Student: What is the target, and where does the antibody Fv sit on it?

Target: MSTTMSPEMKQCLANCMECHRICTETAAHVLHGGHVHSEAKHLIALLDCAQICGLHADFMARRSPHHTHLAKECAEICNACADLCEEHADPDGEMAACAKACRTCAQTCMAMSH

Starting Fv: VH: QVQLVQSGAEVKKPGSSVKVSCKASGGSFINHLISWVRQAPGQGLEWMGWILIYYGSTNYAQKFQGRVIITADESSNTAYMELNSLKSEDTAVYYCAKRGYINDSNGVPQYSYAFVIWGQGTMVTVSS VL: DIVLTQTPLSLPVSLGDQASISCRSSQSLLDSDGDNYLHWYLQKPGQSPKLLIYKASNRLSGVPDRFSGSGSGTDFTLKISRVEAEDLGVYFCSQRGPGLRYTFGAGTKLELK

Here is the predicted structure of the unmutated complex.
Amino acid sequence: MSTTMSPEMKQCLANCMECHRICTETAAHVLHGGHVHSEAKHLIALLDCAQICGLHADFMARRSPHHTHLAKECAEICNACADLCEEHADPDGEMAACAKACRTCAQTCMAMSH
Amino acid sequence: QVQLVQSGAEVKKPGSSVKVSCKASGGSFINHLISWVRQAPGQGLEWMGWILIYYGSTNYAQKFQGRVIITADESSNTAYMELNSLKSEDTAVYYCAKRGYINDSNGVPQYSYAFVIWGQGTMVTVSS
Amino acid sequence: DIVLTQTPLSLPVSLGDQASISCRSSQSLLDSDGDNYLHWYLQKPGQSPKLLIYKASNRLSGVPDRFSGSGSGTDFTLKISRVEAEDLGVYFCSQRGPGLRYTFGAGTKLELK
Repeated sequence: MSTTMSPEMKQCLANCMECHRICTETAAHVLHGGHVHSEAKHLIALLDCAQICGLHADFMARRSPHHTHLAKECAEICNACADLCEEHADPDGEMAACAKACRTCAQTCMAMSH
Repeated sequence: QVQLVQSGAEVKKPGSSVKVSCKASGGSFINHLISWVRQAPGQGLEWMGWILIYYGSTNYAQKFQGRVIITADESSNTAYMELNSLKSEDTAVYYCAKRGYINDSNGVPQYSYAFVIWGQGTMVTVSS
Repeated sequence: DIVLTQTPLSLPVSLGDQASISCRSSQSLLDSDGDNYLHWYLQKPGQSPKLLIYKASNRLSGVPDRFSGSGSGTDFTLKISRVEAEDLGVYFCSQRGPGLRYTFGAGTKLELK
């Protein structure tokens, strides 16, 4: 493996960090709203996505060869999270922004999965 | 490769219900959105709804709201579409279909949101 | 829901002709990511639909280069530069709308004169 990070990997890393942040913020928004029972599966998907994106970003940041094993799973979890965000679309666009971040991340993660 | 295999043809009477199955093989349904699309003889394609299997969320086309129930069994990698109160107009081939990644001209995976994988279709005939 | 209008509904051709199929959307299909989420399928008799073109202009691997898709926003076109016998069938456009709600055009039957 090269010791320098390719432009593609740098972009994927940035996307994972952004997706991690946005999913964490969106999960907190759901929790502060007090609707946990009605949004429990959405909340779980947000937390899954935040966690896998953070983990995948860490592996890429240190150029661990193991990052490729996480990439496909990260993409699948991000797409599922984005689907649920689009279903719960809101007038102020916070869910749309989360969905977009997840879709962007999923695309670049899938490219890293080989 | 994921393949979608559907249950066999059915003949039903008006007023009854039908439940069509769609089983994934060669892969997993987990974190997958499965759509149901029907086609009456000589007619176009009509999206009925989808299920996001792992989380259990559904979305139904307005025309079928109240008559269609889409479910899944994660342990068997199978999605189901049940259509109630059948009429002769419901005679159609019913497809399940799945989104997925496709390789672009450079071999890079792209998520198209198009229906990449289709089941073989299930003919449902509603007649008295 | 977004309505897709295909024209023509029937397109008789001779082999070797150029064919052109239009799909017009009731709302723009241009996403904020810069892509148009409009797809083209071919359904041959007795078969399931098969994806040909995704995101308006991108051919699937294995689709001959005589197929080309174009358009943006509300107006989209599928062209076949030289029709071959294997190209006969019904062509559908499809879109992904808000809330992941899908619709299809009515179809265009490409058939021999």

Tutor: It is a bacterial protein annotated as a ferredoxin. The site is a helical face with small and nonpolar residues (I44, A45, A80, L84, M110) among charged ones (D48, D83, E86, E87, R103). Numbering runs sequentially along each chain, with no antibody scheme. All structures and binding effects here are computed, not measured.

Student: What happens with VH Y55F in CDR-H2 and VH Y111G in CDR-H3?

Tutor: Predicted affinity decreases sharply, and the variant cannot be placed reliably. In the parent sequence, VH Y55 lies against target I44, A45, A80 and L84 and hydrogen-bonds to D48, while VH Y111 rests on N79. Phenylalanine lacks the hydroxyl and glycine the whole side chain, so either loss could matter.

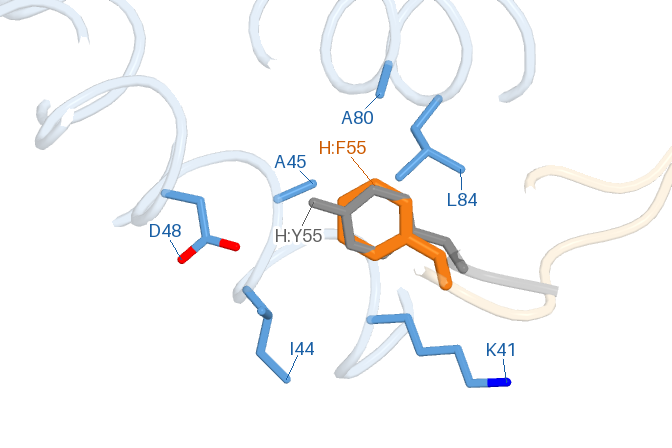
VH Y55F near target I44, A45, D48, A80 and L84, with the old side chain gray, the new one orange and target residues blue. Throughout, dashed lines are the polar contacts of just the one model drawn; the text counts only contacts that most of the models share.

Student: And VH T58Y in CDR-H2 with VH R99Q in CDR-H3?

Tutor: Computed binding goes far down, with no dependable pose. VH T58 only grazes target E87, but VH R99 forms a salt bridge with D83, despite the like-charged R103 nearby. Neutral glutamine cannot replace that bridge, though the bulky tyrosine may also hurt.

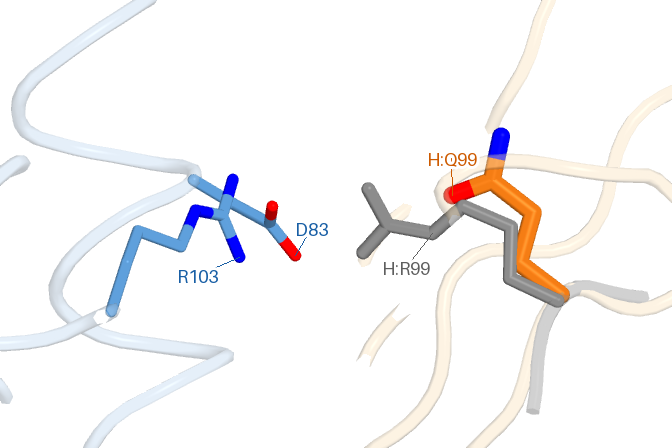
VH R99Q laid onto the parent pose, beside target D83 and R103.

Student: What about VH Y55E with VH Y113F in CDR-H3?

Tutor: Predicted affinity decreases greatly, and the pose is uncertain. Glutamate would bring negative charge to a largely nonpolar patch beside target D48. Phenylalanine also removes the hydroxyl of VH Y113, which hydrogen-bonds to target R103.

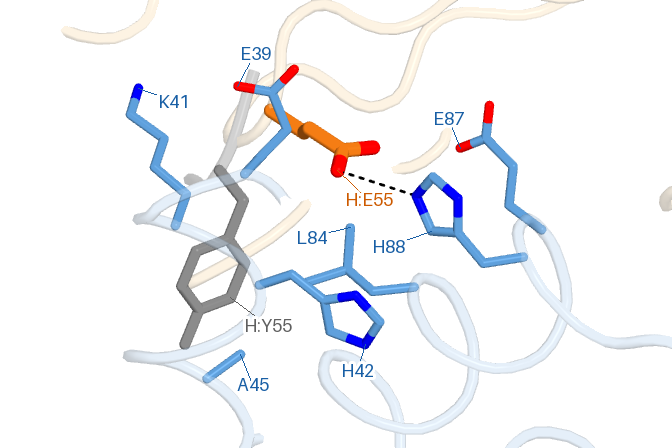
VH Y55E with target K41, A45, L84 and E87.

Student: How does VH Y55L fare with VH Q110A in CDR-H3?

Tutor: Computed binding again goes down steeply, without a trustworthy placement. VH Q110 merely brushes target Q107, so suspicion falls on leucine, which is nonpolar but has neither ring nor hydroxyl. Position 55 probably needs tyrosine, although each replacement comes with a second substitution.

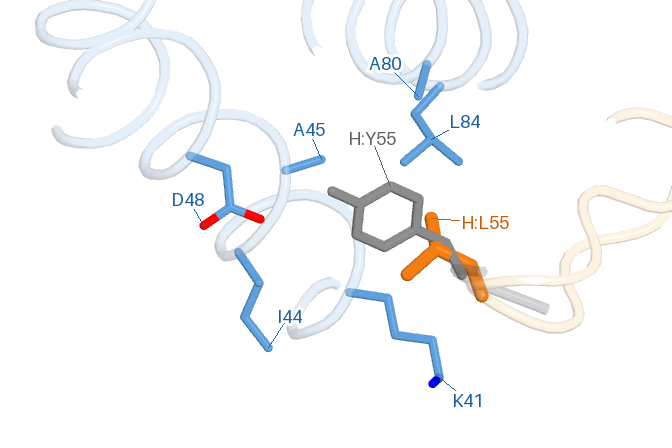
VH Y55L laid onto the parent pose, near target I44, A45, D48, A80 and L84.

Student: Next, VH L33R in CDR-H1 and VH P109L in CDR-H3?

Tutor: Predicted affinity is about unchanged, so the parent sequence stays. Arginine turns a glancing contact with target D83 into a hydrogen bond to its backbone. Leucine, like proline, touches M110 and bonds to Q107 through its own backbone. The pose shifts: VH R99 gains a salt bridge to E86, but VH Y55 loses its bond to D48, perhaps an even trade.

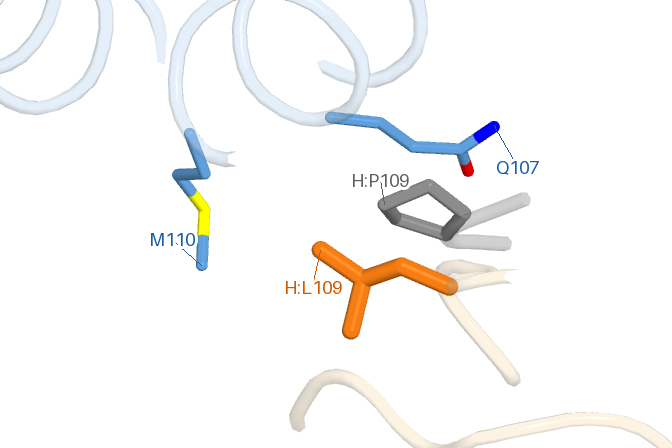
VH P109L beside target Q107 and M110, with the old binder laid onto the new pose.

Student: What do VH L52N in CDR-H2 and VH Y101H in CDR-H3 do?

Tutor: They bring a large decrease in predicted affinity and leave the pose unresolved. VH L52 covers target A80 and L84, a poor setting for polar asparagine. VH Y101 hydrogen-bonds to N79 and leans on M110, and the shorter histidine may not reach both.

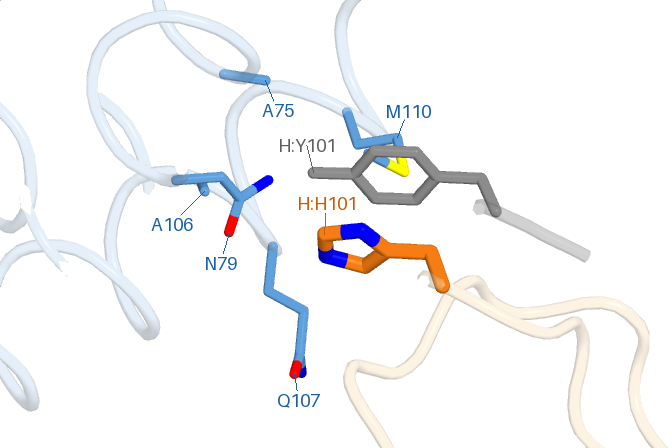
VH Y101H near target N79, Q107 and M110.

Student: And VH N31Y in CDR-H1 with VH L52K?

Tutor: Computed binding goes down heavily, with no credible pose. Lysine would put a charge against target A80 and L84, while tyrosine adds bulk where VH N31 meets E76. Either could be responsible.

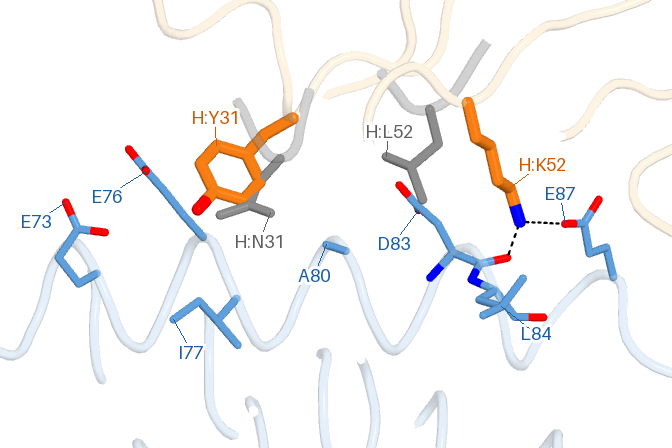
VH N31Y and VH L52K with target E76, A80, D83 and L84.

Student: What about VH Y54Q in CDR-H2 with VH Q110K?

Tutor: Predicted affinity increases, and this becomes the parent sequence. Position 54 has no lasting target contact before or after, and position 110 still only skims Q107, so their own contacts do not explain it. Elsewhere, VH I30 reaches target M110, VH N31 leaves E76 to bond with D83, and VH N59 replaces VH S57 in bonding to E87. VH Y55 loses touch with L84.

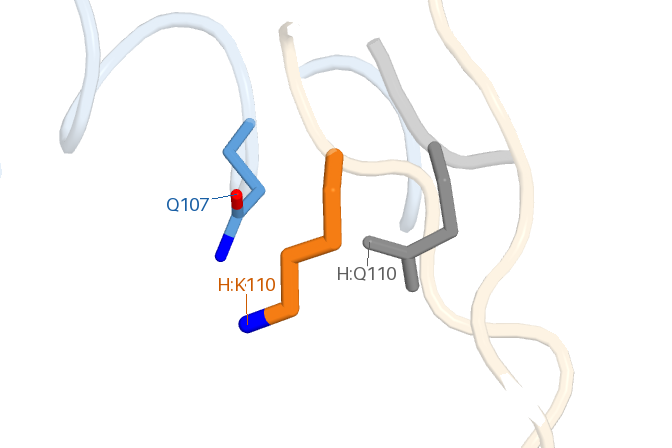
VH Q110K beside target Q107.

Student: On that background, VH G56E in CDR-H2 with VH P109L?

Tutor: Computed binding goes up, and both substitutions join the parent sequence. VH E56 keeps glycine's backbone hydrogen bond to target K41, whose positive charge may suit it. VH L109 retains the M110 contact and restores a backbone bond to Q107 that the parent lacks. VH R99 and VL R96 both gain salt bridges to E86, while the recent VH I30 and N31 contacts disappear. Neither substitution can take the credit alone.

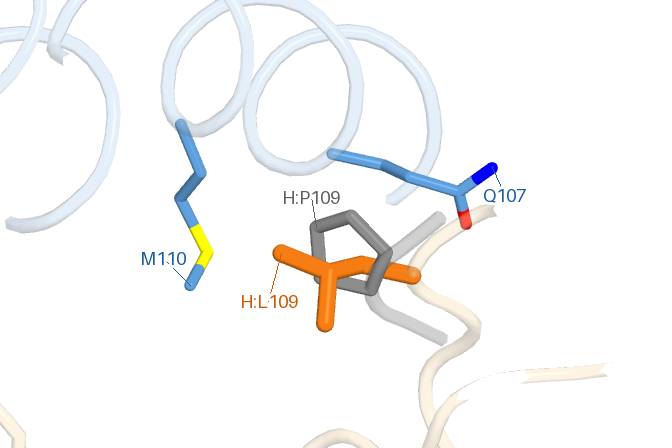
VH P109L beside target Q107 and M110.

Student: How about VH L52M with VL S32Y in CDR-L1?

Tutor: Predicted affinity decreases substantially. Methionine touches target D83 and L84 instead of A80 and L84, and VH Y55 also leaves A80. The VH N59 bond to E87 is lost. VL Y32 reaches A96, where serine has no regular contact, but that evidently does not compensate.

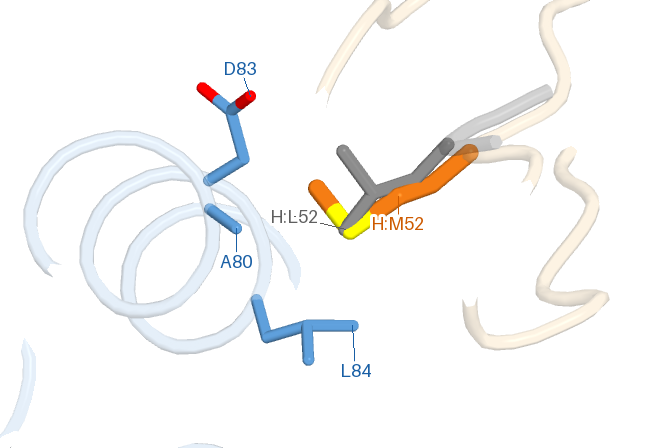
VH L52M with target A80, D83 and L84.

Student: And VL S32Y with VH G100S in CDR-H3?

Tutor: Computed binding holds about level. VH position 100 remains without a consistent contact. VL Y32 lies against target A96 and A97 and hydrogen-bonds to their backbone, yet brings no clear benefit. This points to methionine as the previous variant's problem.

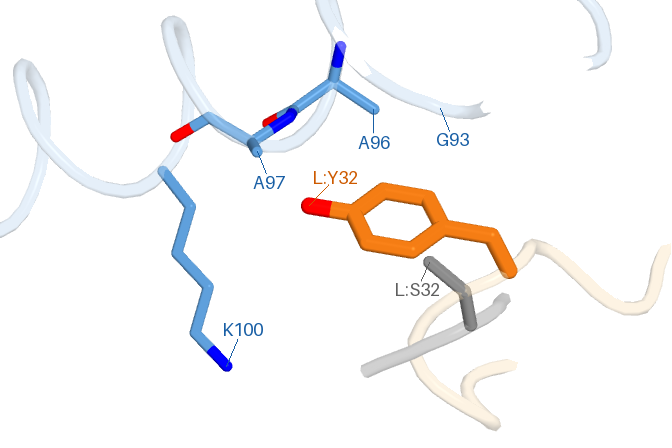
VL S32Y near target G93, A96, A97 and K100.

Student: What of VH L52M with VL P98I in CDR-L3?

Tutor: Computed binding goes down a long way. Neither residue at VL 98 keeps contact with the target, while methionine again trades A80 for D83. The VH Y55 bond to D48, the VH N59 bond to E87 and the VL R96 bridge to E86 all vanish. With asparagine, lysine and methionine all in weaker variants, leucine's branched, nonpolar shape seems important.

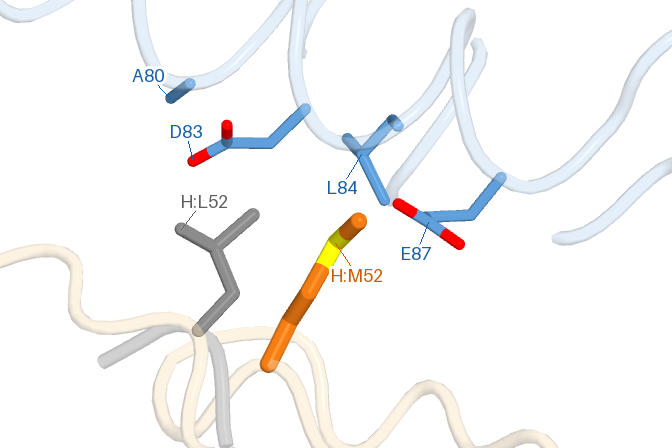
VH L52M with target A80, D83, L84 and E87.

Student: What about VH I102V in CDR-H3 with VL S32Y?

Tutor: There is little change in predicted affinity. Trimming VH I102 removes no stable target contact. VL Y32 touches target A96, while VH Y101 no longer nestles against N79.

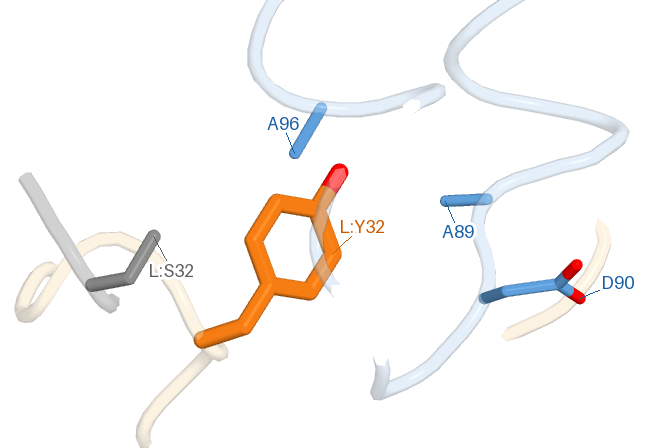
VL S32Y near target A89, D90 and A96.

Student: And VH F29R in CDR-H1 with VL S32Y?

Tutor: Computed binding stays much the same. Arginine just brushes target E76, where phenylalanine has no sustained contact. VL Y32 now meets G93, and its shifting contacts suggest it has no settled niche.

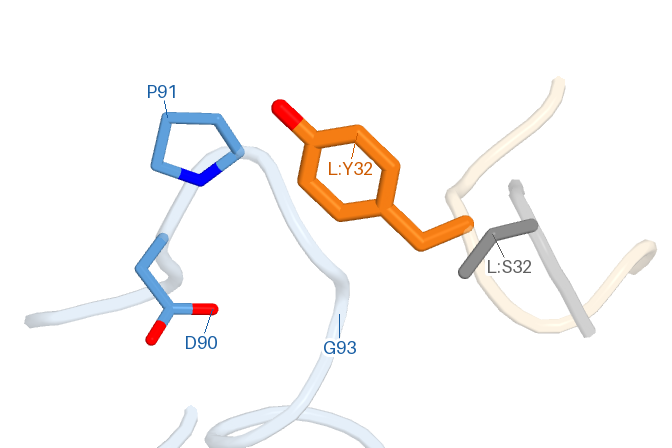
VL S32Y near target D90, P91 and G93, with the old binder laid onto the new pose.

Student: Which design is best overall?

Tutor: The one carrying VH Y54Q, G56E, P109L and Q110K. Its modelled interface is confident, and its predicted affinity is far above that of the starting Fv.

Final Fv: VH: QVQLVQSGAEVKKPGSSVKVSCKASGGSFINHLISWVRQAPGQGLEWMGWILIQYESTNYAQKFQGRVIITADESSNTAYMELNSLKSEDTAVYYCAKRGYINDSNGVLKYSYAFVIWGQGTMVTVSS VL: DIVLTQTPLSLPVSLGDQASISCRSSQSLLDSDGDNYLHWYLQKPGQSPKLLIYKASNRLSGVPDRFSGSGSGTDFTLKISRVEAEDLGVYFCSQRGPGLRYTFGAGTKLELK

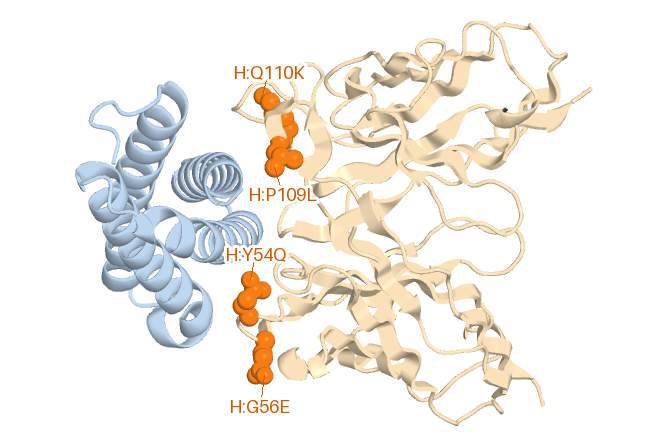
The final complex, with the target pale blue, the binder pale orange and side chains that differ from the start as orange spheres.

Student: So what does this target want from a binder?

Tutor: The predictions favor leucine at VH 52 over target A80 and L84, and tyrosine at VH 55, covering I44, A45 and A80 while bonding to D48. They favor arginines at VH 99 and VL 96 facing the acidic D83 and E86, with VH N59 bonding to E87. Near target N79, Q107 and M110, the best design uses tyrosine at VH 101 and leucine at VH 109. Since the substitutions come in pairs, these preferences are inferences. The predictions argue against polar, charged or longer side chains at VH 52, replacing VH Y55, or neutralizing VH R99, and give little reward for extra peripheral contacts from VL 32.